Editing a minibinder against the KH-like domain of Der

The target was the KH-like domain of the GTPase Der from Bordetella pertussis: AKLSTPRLTRELQAAVEQQPPPRKGIFRPKMRYAHQGGQNPPLIVIHGNALDAVPDSYRRYLETRFRNAFDLAGTPLRIEFKSSR

The starting design was a minibinder of 94 residues: MSEADAKYYINRAKEAFPEFDSETEVKVDEKYGLRVFILYLEKGRLKANIHMVKQLISIDLGDSIEYVEVEEGKLEENAEKFLETFNRMVEAYQ

Here is the predicted structure of the unmutated complex.
């Protein structure tokens, strides 16, 4: 399946709507959009704010969502976060 | 989208919303081979953070975010969709 930026972003927002990332203290992680950052293995890069606060459990939730949405079962999948203002 | 396309969308936004203070930025992320064109628009407490990357325009007002997928070869249609979406978000902002 093609990991286009619009498709990845739609799945990301659906995932966030179903289960928002938990707050960490005063910080609320915000996920703006996603794009593919590499292949073999697939790398999904998520841009947003306060993403250092995202716990590993939420990362695994996103991995499951992306694997299911893009038919990547059995494929190593990496997620990286990039924070900005 | 190309830098020329992003500049077109930015200029259309500045023309349509002259009441906003504007600032632009281009971020080159060599790790991912990516150019992100950013338009910041501000009017009072309303602060819009608009990212233009690949085939996507993301419009973030803080408590809401919306997306416009841009289609190659449809510069005017893309711009109109972007401006209509931003206008609707601004009108809904309270």
């Amino acid at each position: 399946a093609k990991l286009s930026t619009p498709r990845l972003t739609r799945e990301l927002q659906a995932a966030v709507e179903q289960q928002p990332p938990p707050r960490k203290g005063i910080f609320r992680p915000k996920m703006r959009y996603a794009h593919q950052g590499g292949q073999n293995p697939p790398l999904i890069v998520i841009h947003g704010n306060a993403l250092d606060a995202v716990p590993d459990s939420y990362r695994r939730y996103l991995e499951t969502r992306f694997r299911n949405a893009f038919d990547l079962a059995g494929t190593p999948l990496r997620i990286e976060f990039k924070s900005s203002r | 989208m190309s830098e020329a396309d992003a500049k077109y969308y930015i200029n259309r936004a500045k023309e349509a919303f002259p009441e906003f203070d504007s600032e632009t930025e281009v971020k080159v992320d060599e790790k991912y081979g990516l150019r992100v064109f950013i338009l910041y628009l501000e009017k009072g407490r309303l602060k819009a953070n608009i990212h233009m990357v690949k085939q996507l325009i993301s419009i973030d007002l803080g408590d809401s975010i919306e997306y416009v997928e841009v289609e190659e070869g449809k510069l005017e249609e893309n711009a109109e969709k972007f401006l209509e979406t931003f206008n609707r978000m601004v009108e809904a902002y309270q």

Nothing was measured at the bench; all structures and effects on binding were computed predictions.

1. The first variant combined the binder edits L56->F, I65->M and E69->D, and was predicted to bind far worse than its parent, the starting design. In the parent, L56 on strand 4 lay against the target's helical residues T5, P6 and T9. On strand 5, I65 rested on target R32, while E69 touched target P6 and formed a salt bridge with target R10. The variant could not be placed reliably on the target, and this result alone did not single out any edit.

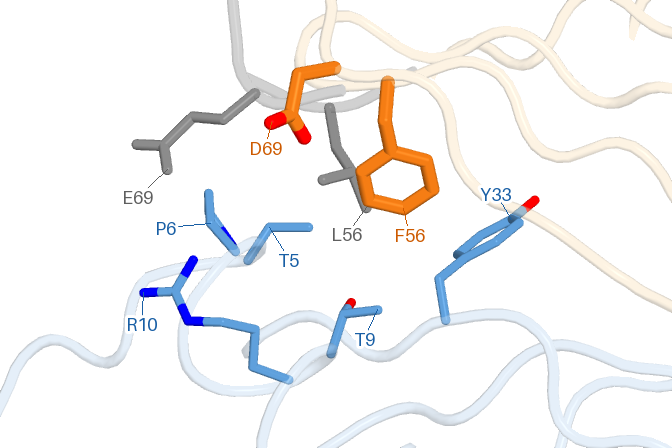
Binder edits L56->F and E69->D are shown near target T5, P6, T9 and R10, with old side chains in gray, new ones in orange and target residues in blue. Each close-up shows one of several predicted models, with close polar atoms joined by dashes; the text counts only contacts that most of the models share.

2. The edit L56->F, made alone, was strongly disfavored by the calculation. Again no dependable binding mode emerged, so this edit was enough to produce a loss like the previous one. Leucine had fitted against target T5, P6 and T9, and a larger, rigid aromatic ring probably could not be accommodated against that helix.

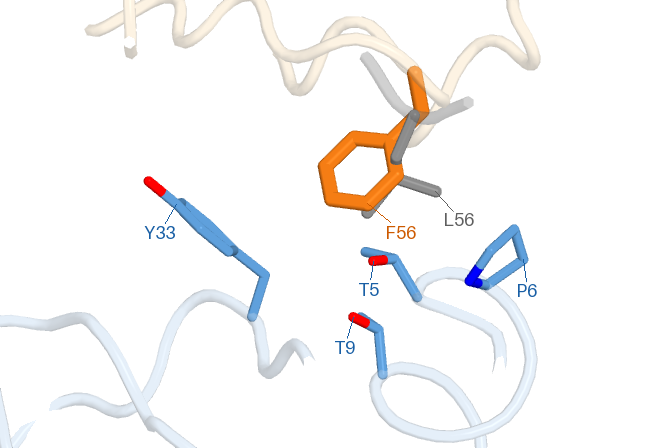
Binder edit L56->F is shown with target T5, P6, T9 and Y33.

3. With N49->Q and I65->F, the binder was predicted to bind worse. On strand 3, position 49 exchanged a hydrogen bond to the backbone of target R85 for one to target R32, and F65 reached target Q13 as well as R32. Nearby, binder Y67 lost its packing and backbone hydrogen bond with target R32 and engaged target R10 instead. The new ring may have displaced this tyrosine, although the effects of the two edits were not separated.

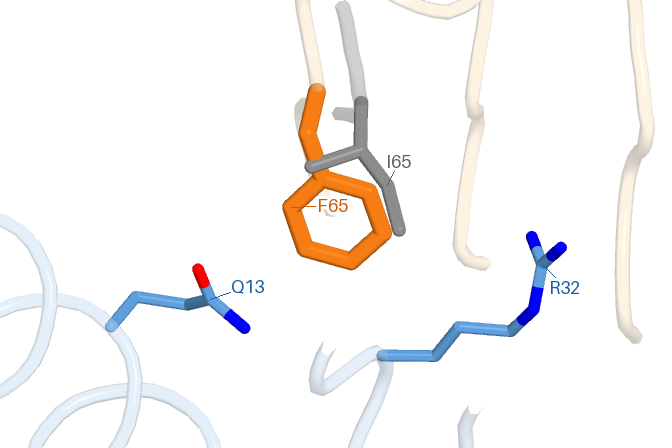
Binder edit I65->F appears beside target Q13 and R32.

4. The pair H51->Q and E69->D was predicted to be neutral, and the parent was retained. On strand 3, H51 had packed against target Y33 and hydrogen-bonded to it, whereas Q51 leaned on target R32. D69 preserved both the contact with target P6 and the salt bridge to target R10. A shorter acid therefore seemed adequate at position 69, at least alongside Q51.

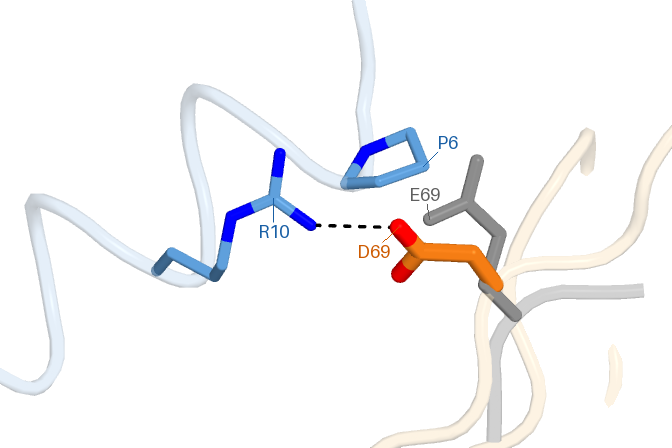
Binder edit E69->D is drawn with target P6 and R10.

5. The calculation strongly disfavored the combination of Y40->P and K54->E. In the parent, Y40 on strand 2 had held target R85 through packing and a hydrogen bond, and the loop residue K54 had rested on target T5. No trustworthy complex was obtained for the variant. Proline lacks a backbone amide hydrogen and often disrupts strands, which offered one explanation, but the charge reversal at position 54 could also have contributed.

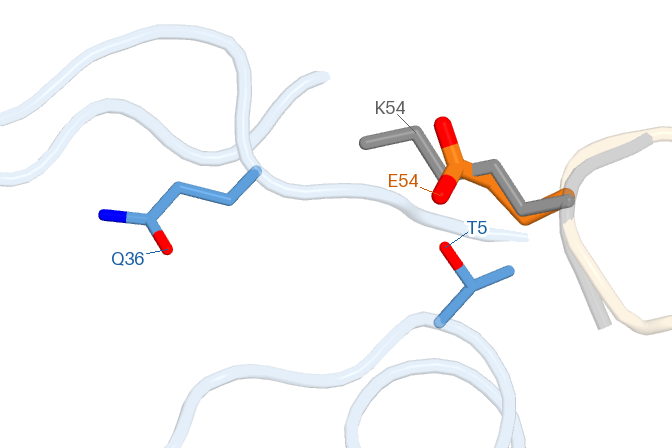
Binder edit K54->E is shown near target T5 and Q36, with the variant superimposed on the parent's pose.

6. Together, E23->P and Y40->F were predicted to be highly deleterious. E23, on strand 1, had only grazed target R85, while Y40 had been hydrogen-bonded to it. The variant's position on the target was left uncertain. Phenylalanine lacks the tyrosine hydroxyl, and proline may have distorted strand 1, so either a lost interaction or a damaged fold could have been responsible.

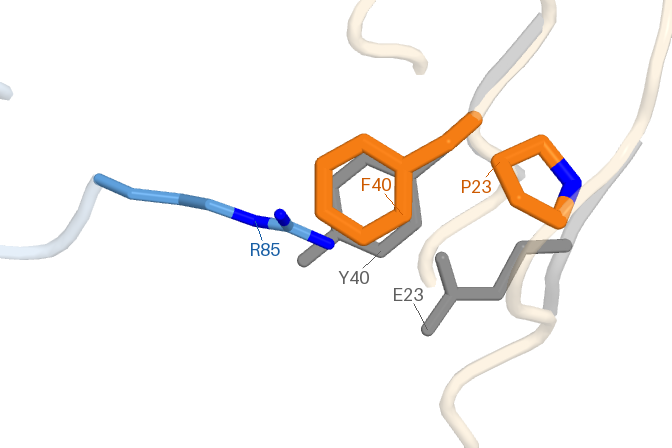
Binder edits E23->P and Y40->F are shown with target R85, with the variant overlaid on the parent's pose.

7. A variant carrying only D60->K was predicted to bind worse. D60, on strand 4, had formed salt bridges with target K30 and R32, but the lysine hardly reached R32. The backbone hydrogen bond from binder G62 to target K30 also disappeared. New hydrogen bonds from binder N49 and H51 to target R32 apparently did not compensate, which suggested that this positively charged patch preferred an acidic partner.

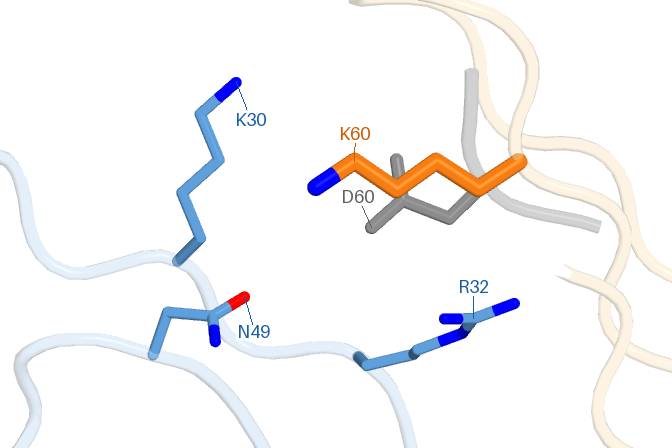
Binder edit D60->K is drawn with the target's K30, R32 and N49.

8. The edits H51->Y and D60->W were jointly disfavored by the calculation. Y51 lay against target R32 and Y33 and hydrogen-bonded to R32, while W60 spread over target K30, M31 and R32. However, the salt bridges of D60 were gone, as was the bond from binder G62 to target K30. Added aromatic surface seemed a poor substitute for charge pairing, though the share of H51->Y in the loss remained unknown.

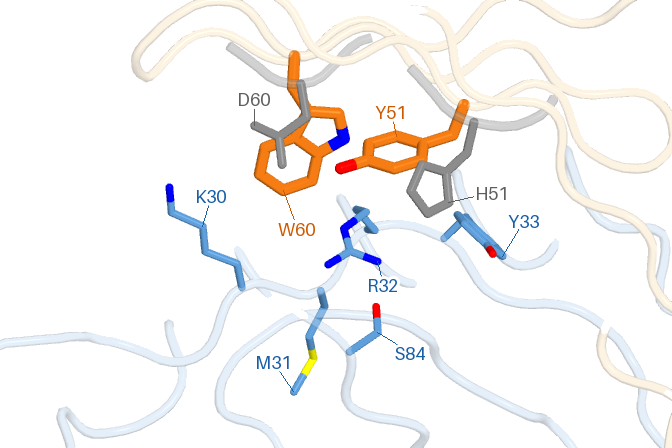
Binder edits H51->Y and D60->W appear with target K30, M31, R32 and Y33.

9. Combining Y32->N, V36->E and I65->D gave a variant predicted to bind far worse. The binder's loop residue Y32 had nestled against target H35, G37, L43 and V45 and hydrogen-bonded to target E80. V36, on strand 2, had been at the edge of target Y33, and I65 had lain against target R32. The variant had no convincing docked arrangement. Asparagine was probably too small and polar to replace the ring, and the new acids on the strands may have added to the cost.

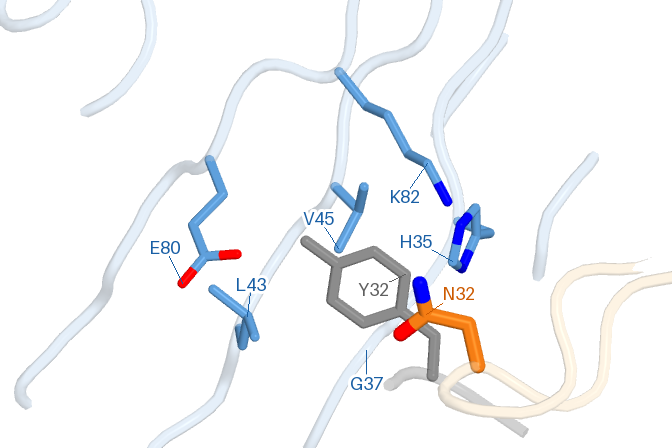
Binder edit Y32->N is shown among target H35, G37, L43, V45 and E80.

10. The set D29->A, V53->Y and Q55->N was predicted to be strongly deleterious. In the parent, D29 on strand 1 paired with target K82, V53 on strand 3 met target Y33, and Q55 in the following loop touched target P6. The new contacts could not be modelled with confidence. Alanine could not keep the salt bridge, and tyrosine might have crowded the space that valine filled, but no edit was tested separately.

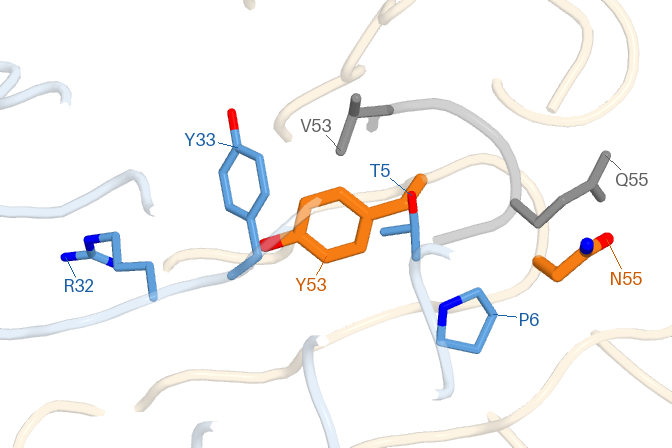
Binder edits V53->Y and Q55->N are drawn with target T5, P6, R32 and Y33.

11. The single edit S58->W was predicted to bind about as well as the parent and was not kept. On strand 4, serine had scarcely met target Y33. Tryptophan covered target R32 and Y33 and hydrogen-bonded to the R32 backbone. Meanwhile, binder D60 lost its salt bridge to target R32, and binder G62 its bond to target K30. Gains at the edited position seemed to be offset by losses elsewhere.

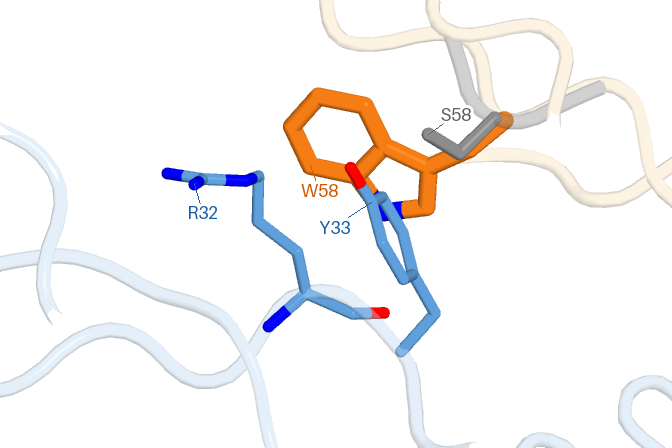
Binder edit S58->W appears beside target R32 and Y33.

12. The variant with N49->Q and K54->N was favored by the calculation and became the parent. In its loop, N54 stayed against target T5 and added a hydrogen bond to it, a natural pairing for a short amide and a threonine. Q49 gave up the bond to the backbone of target R85 and only brushed target R32, while binder H51 gained packing on R32. The new bond to T5 was a plausible source of the gain, but neither edit was made alone.

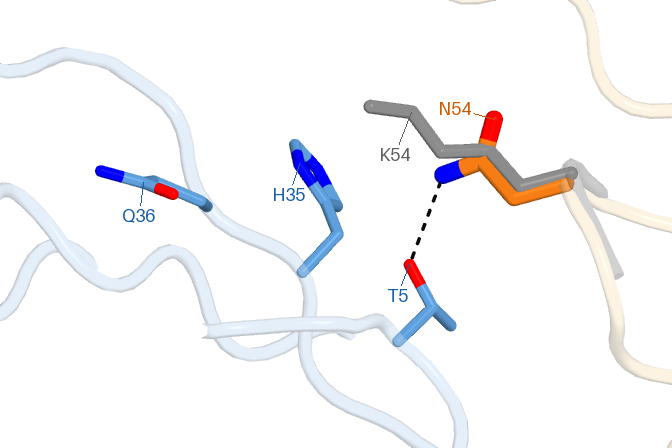
Binder edit K54->N is shown with target T5, H35 and Q36.

13. On this parent, S58->A was predicted to be beneficial, and it too was carried forward. Serine had made marginal contact with target R32 and Y33, and alanine merely skimmed Y33. Elsewhere, binder E23 gained a salt bridge to target R85. The local contacts did not explain the improvement; possibly a small nonpolar group suited this site better than a hydroxyl with no partner on the target.

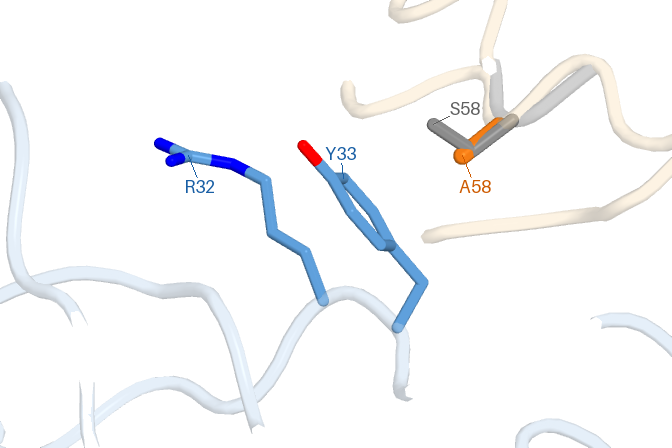
Binder edit S58->A is drawn next to target R32 and Y33.

14. With H51->R as its only new edit, the binder was predicted to bind far worse. Histidine had sat against target R32 and Y33, and the arginine variant gave no reliable complex. A long, positively charged side chain beside target R32 was probably repelled. That reading fitted the milder outcomes of the variants with uncharged glutamine or tyrosine at this position.

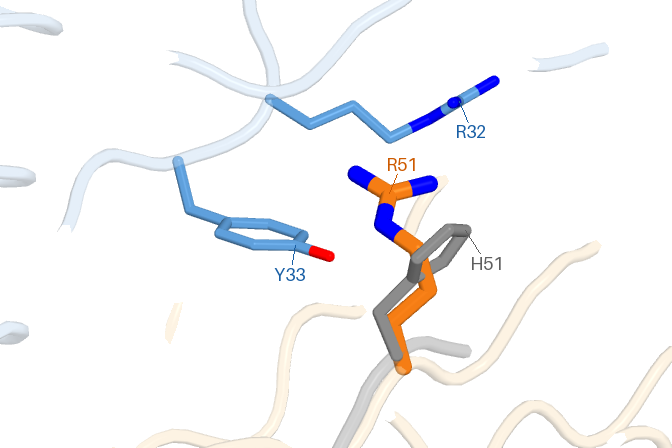
Binder edit H51->R is shown with target R32 and Y33, with the variant placed in the parent's pose.

15. Taken together, E23->K, K27->E and Y32->E were heavily disfavored by the calculation. On strand 1, E23 had paired with target R85, and K27 had lightly touched target S84. The variant could not be confidently docked. Lysine at position 23 would have faced a like charge, and glutamate at position 32 would have brought an acid to target L43, V45 and E80 in place of a ring. Both changes looked costly, though their effects could not be told apart.

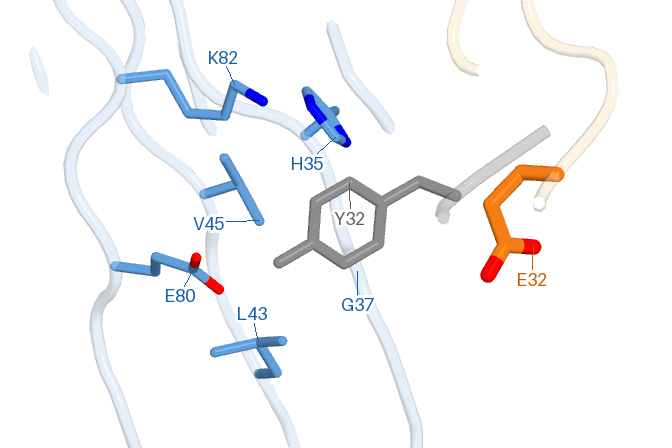
Binder edit Y32->E appears among target H35, G37, L43, V45 and E80, with the variant superimposed on the parent's pose.

16. A variant bearing K43->R, R45->Y and F82->L was predicted to bind better, and all three edits were kept. They lay on strand 2, in a loop and on helix 2, respectively, and none of these positions contacted the target consistently before or after. Binder Y67 recovered a hydrogen bond to target Q13 that had been present in the starting design. Direct contacts did not account for the gain, which may have arisen through the binder's own fold.

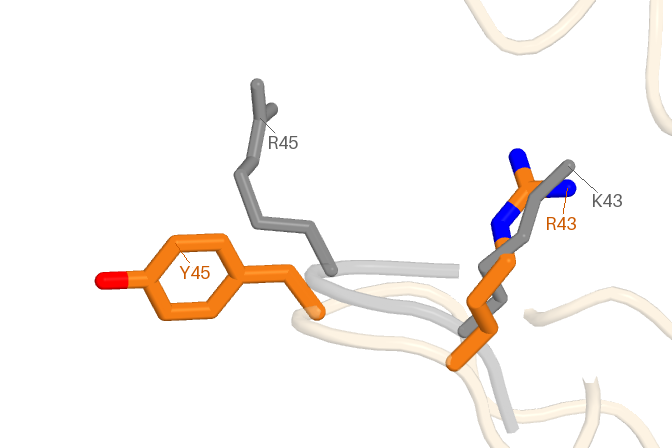
Binder edits K43->R and R45->Y are shown, with no target residue near enough to be drawn.

This last variant was the best design overall and was predicted to bind far better than the starting design. It carried K43->R, R45->Y, N49->Q, K54->N, S58->A and F82->L. Its interface was modelled with confidence, and in it Q49 made the hydrogen bond to the backbone of target R85 that binder N49 had originally made.

The final sequence was: MSEADAKYYINRAKEAFPEFDSETEVKVDEKYGLRVFILYLERGYLKAQIHMVNQLIAIDLGDSIEYVEVEEGKLEENAEKLLETFNRMVEAYQ

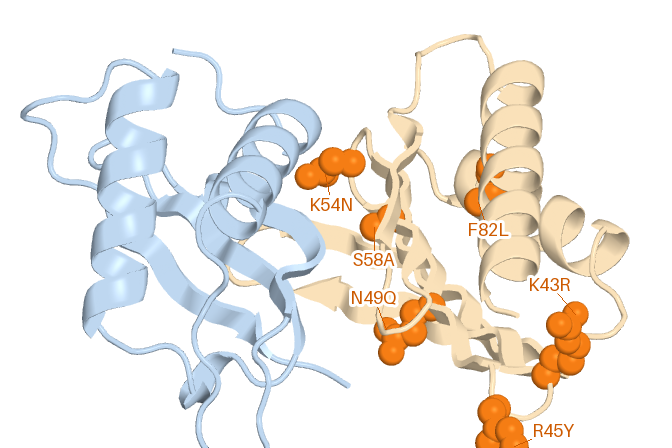
The whole final complex is shown with the target in pale blue, the binder in pale orange and the side chains that differ from the start as orange spheres.

Overall, the predictions favored a binder that met the target's basic residues with acids: E23 at target R85, D29 at target K82, D60 at target K30 and R32, and glutamate or aspartate at position 69 for target R10. Of these, only D60 was tested by a single edit. Binder K31 supplied the reverse pairing with target E80.

Tyrosines combined packing with hydrogen bonding in the favored models. Binder Y32 covered the target patch around L43 and V45, Y40 held target R85, and Y67 lay across target T9, Q13 and R32. Between them, the calculation favored modest side chains: leucine at position 56 against the target helix, alanine at 58, and H51 and V53 against target Y33. Asparagine at 54, introduced with Q49, provided a polar partner for target T5.

The predictions argued most directly against phenylalanine at binder position 56 and positive charge at 51 or 60. From combined edits, they also cautioned against prolines in the strands, replacing Y32 with a small polar or acidic residue, and aromatic rings at 53, 60 or 65. Extra bulk brought no predicted benefit where it came at the expense of existing salt bridges and hydrogen bonds.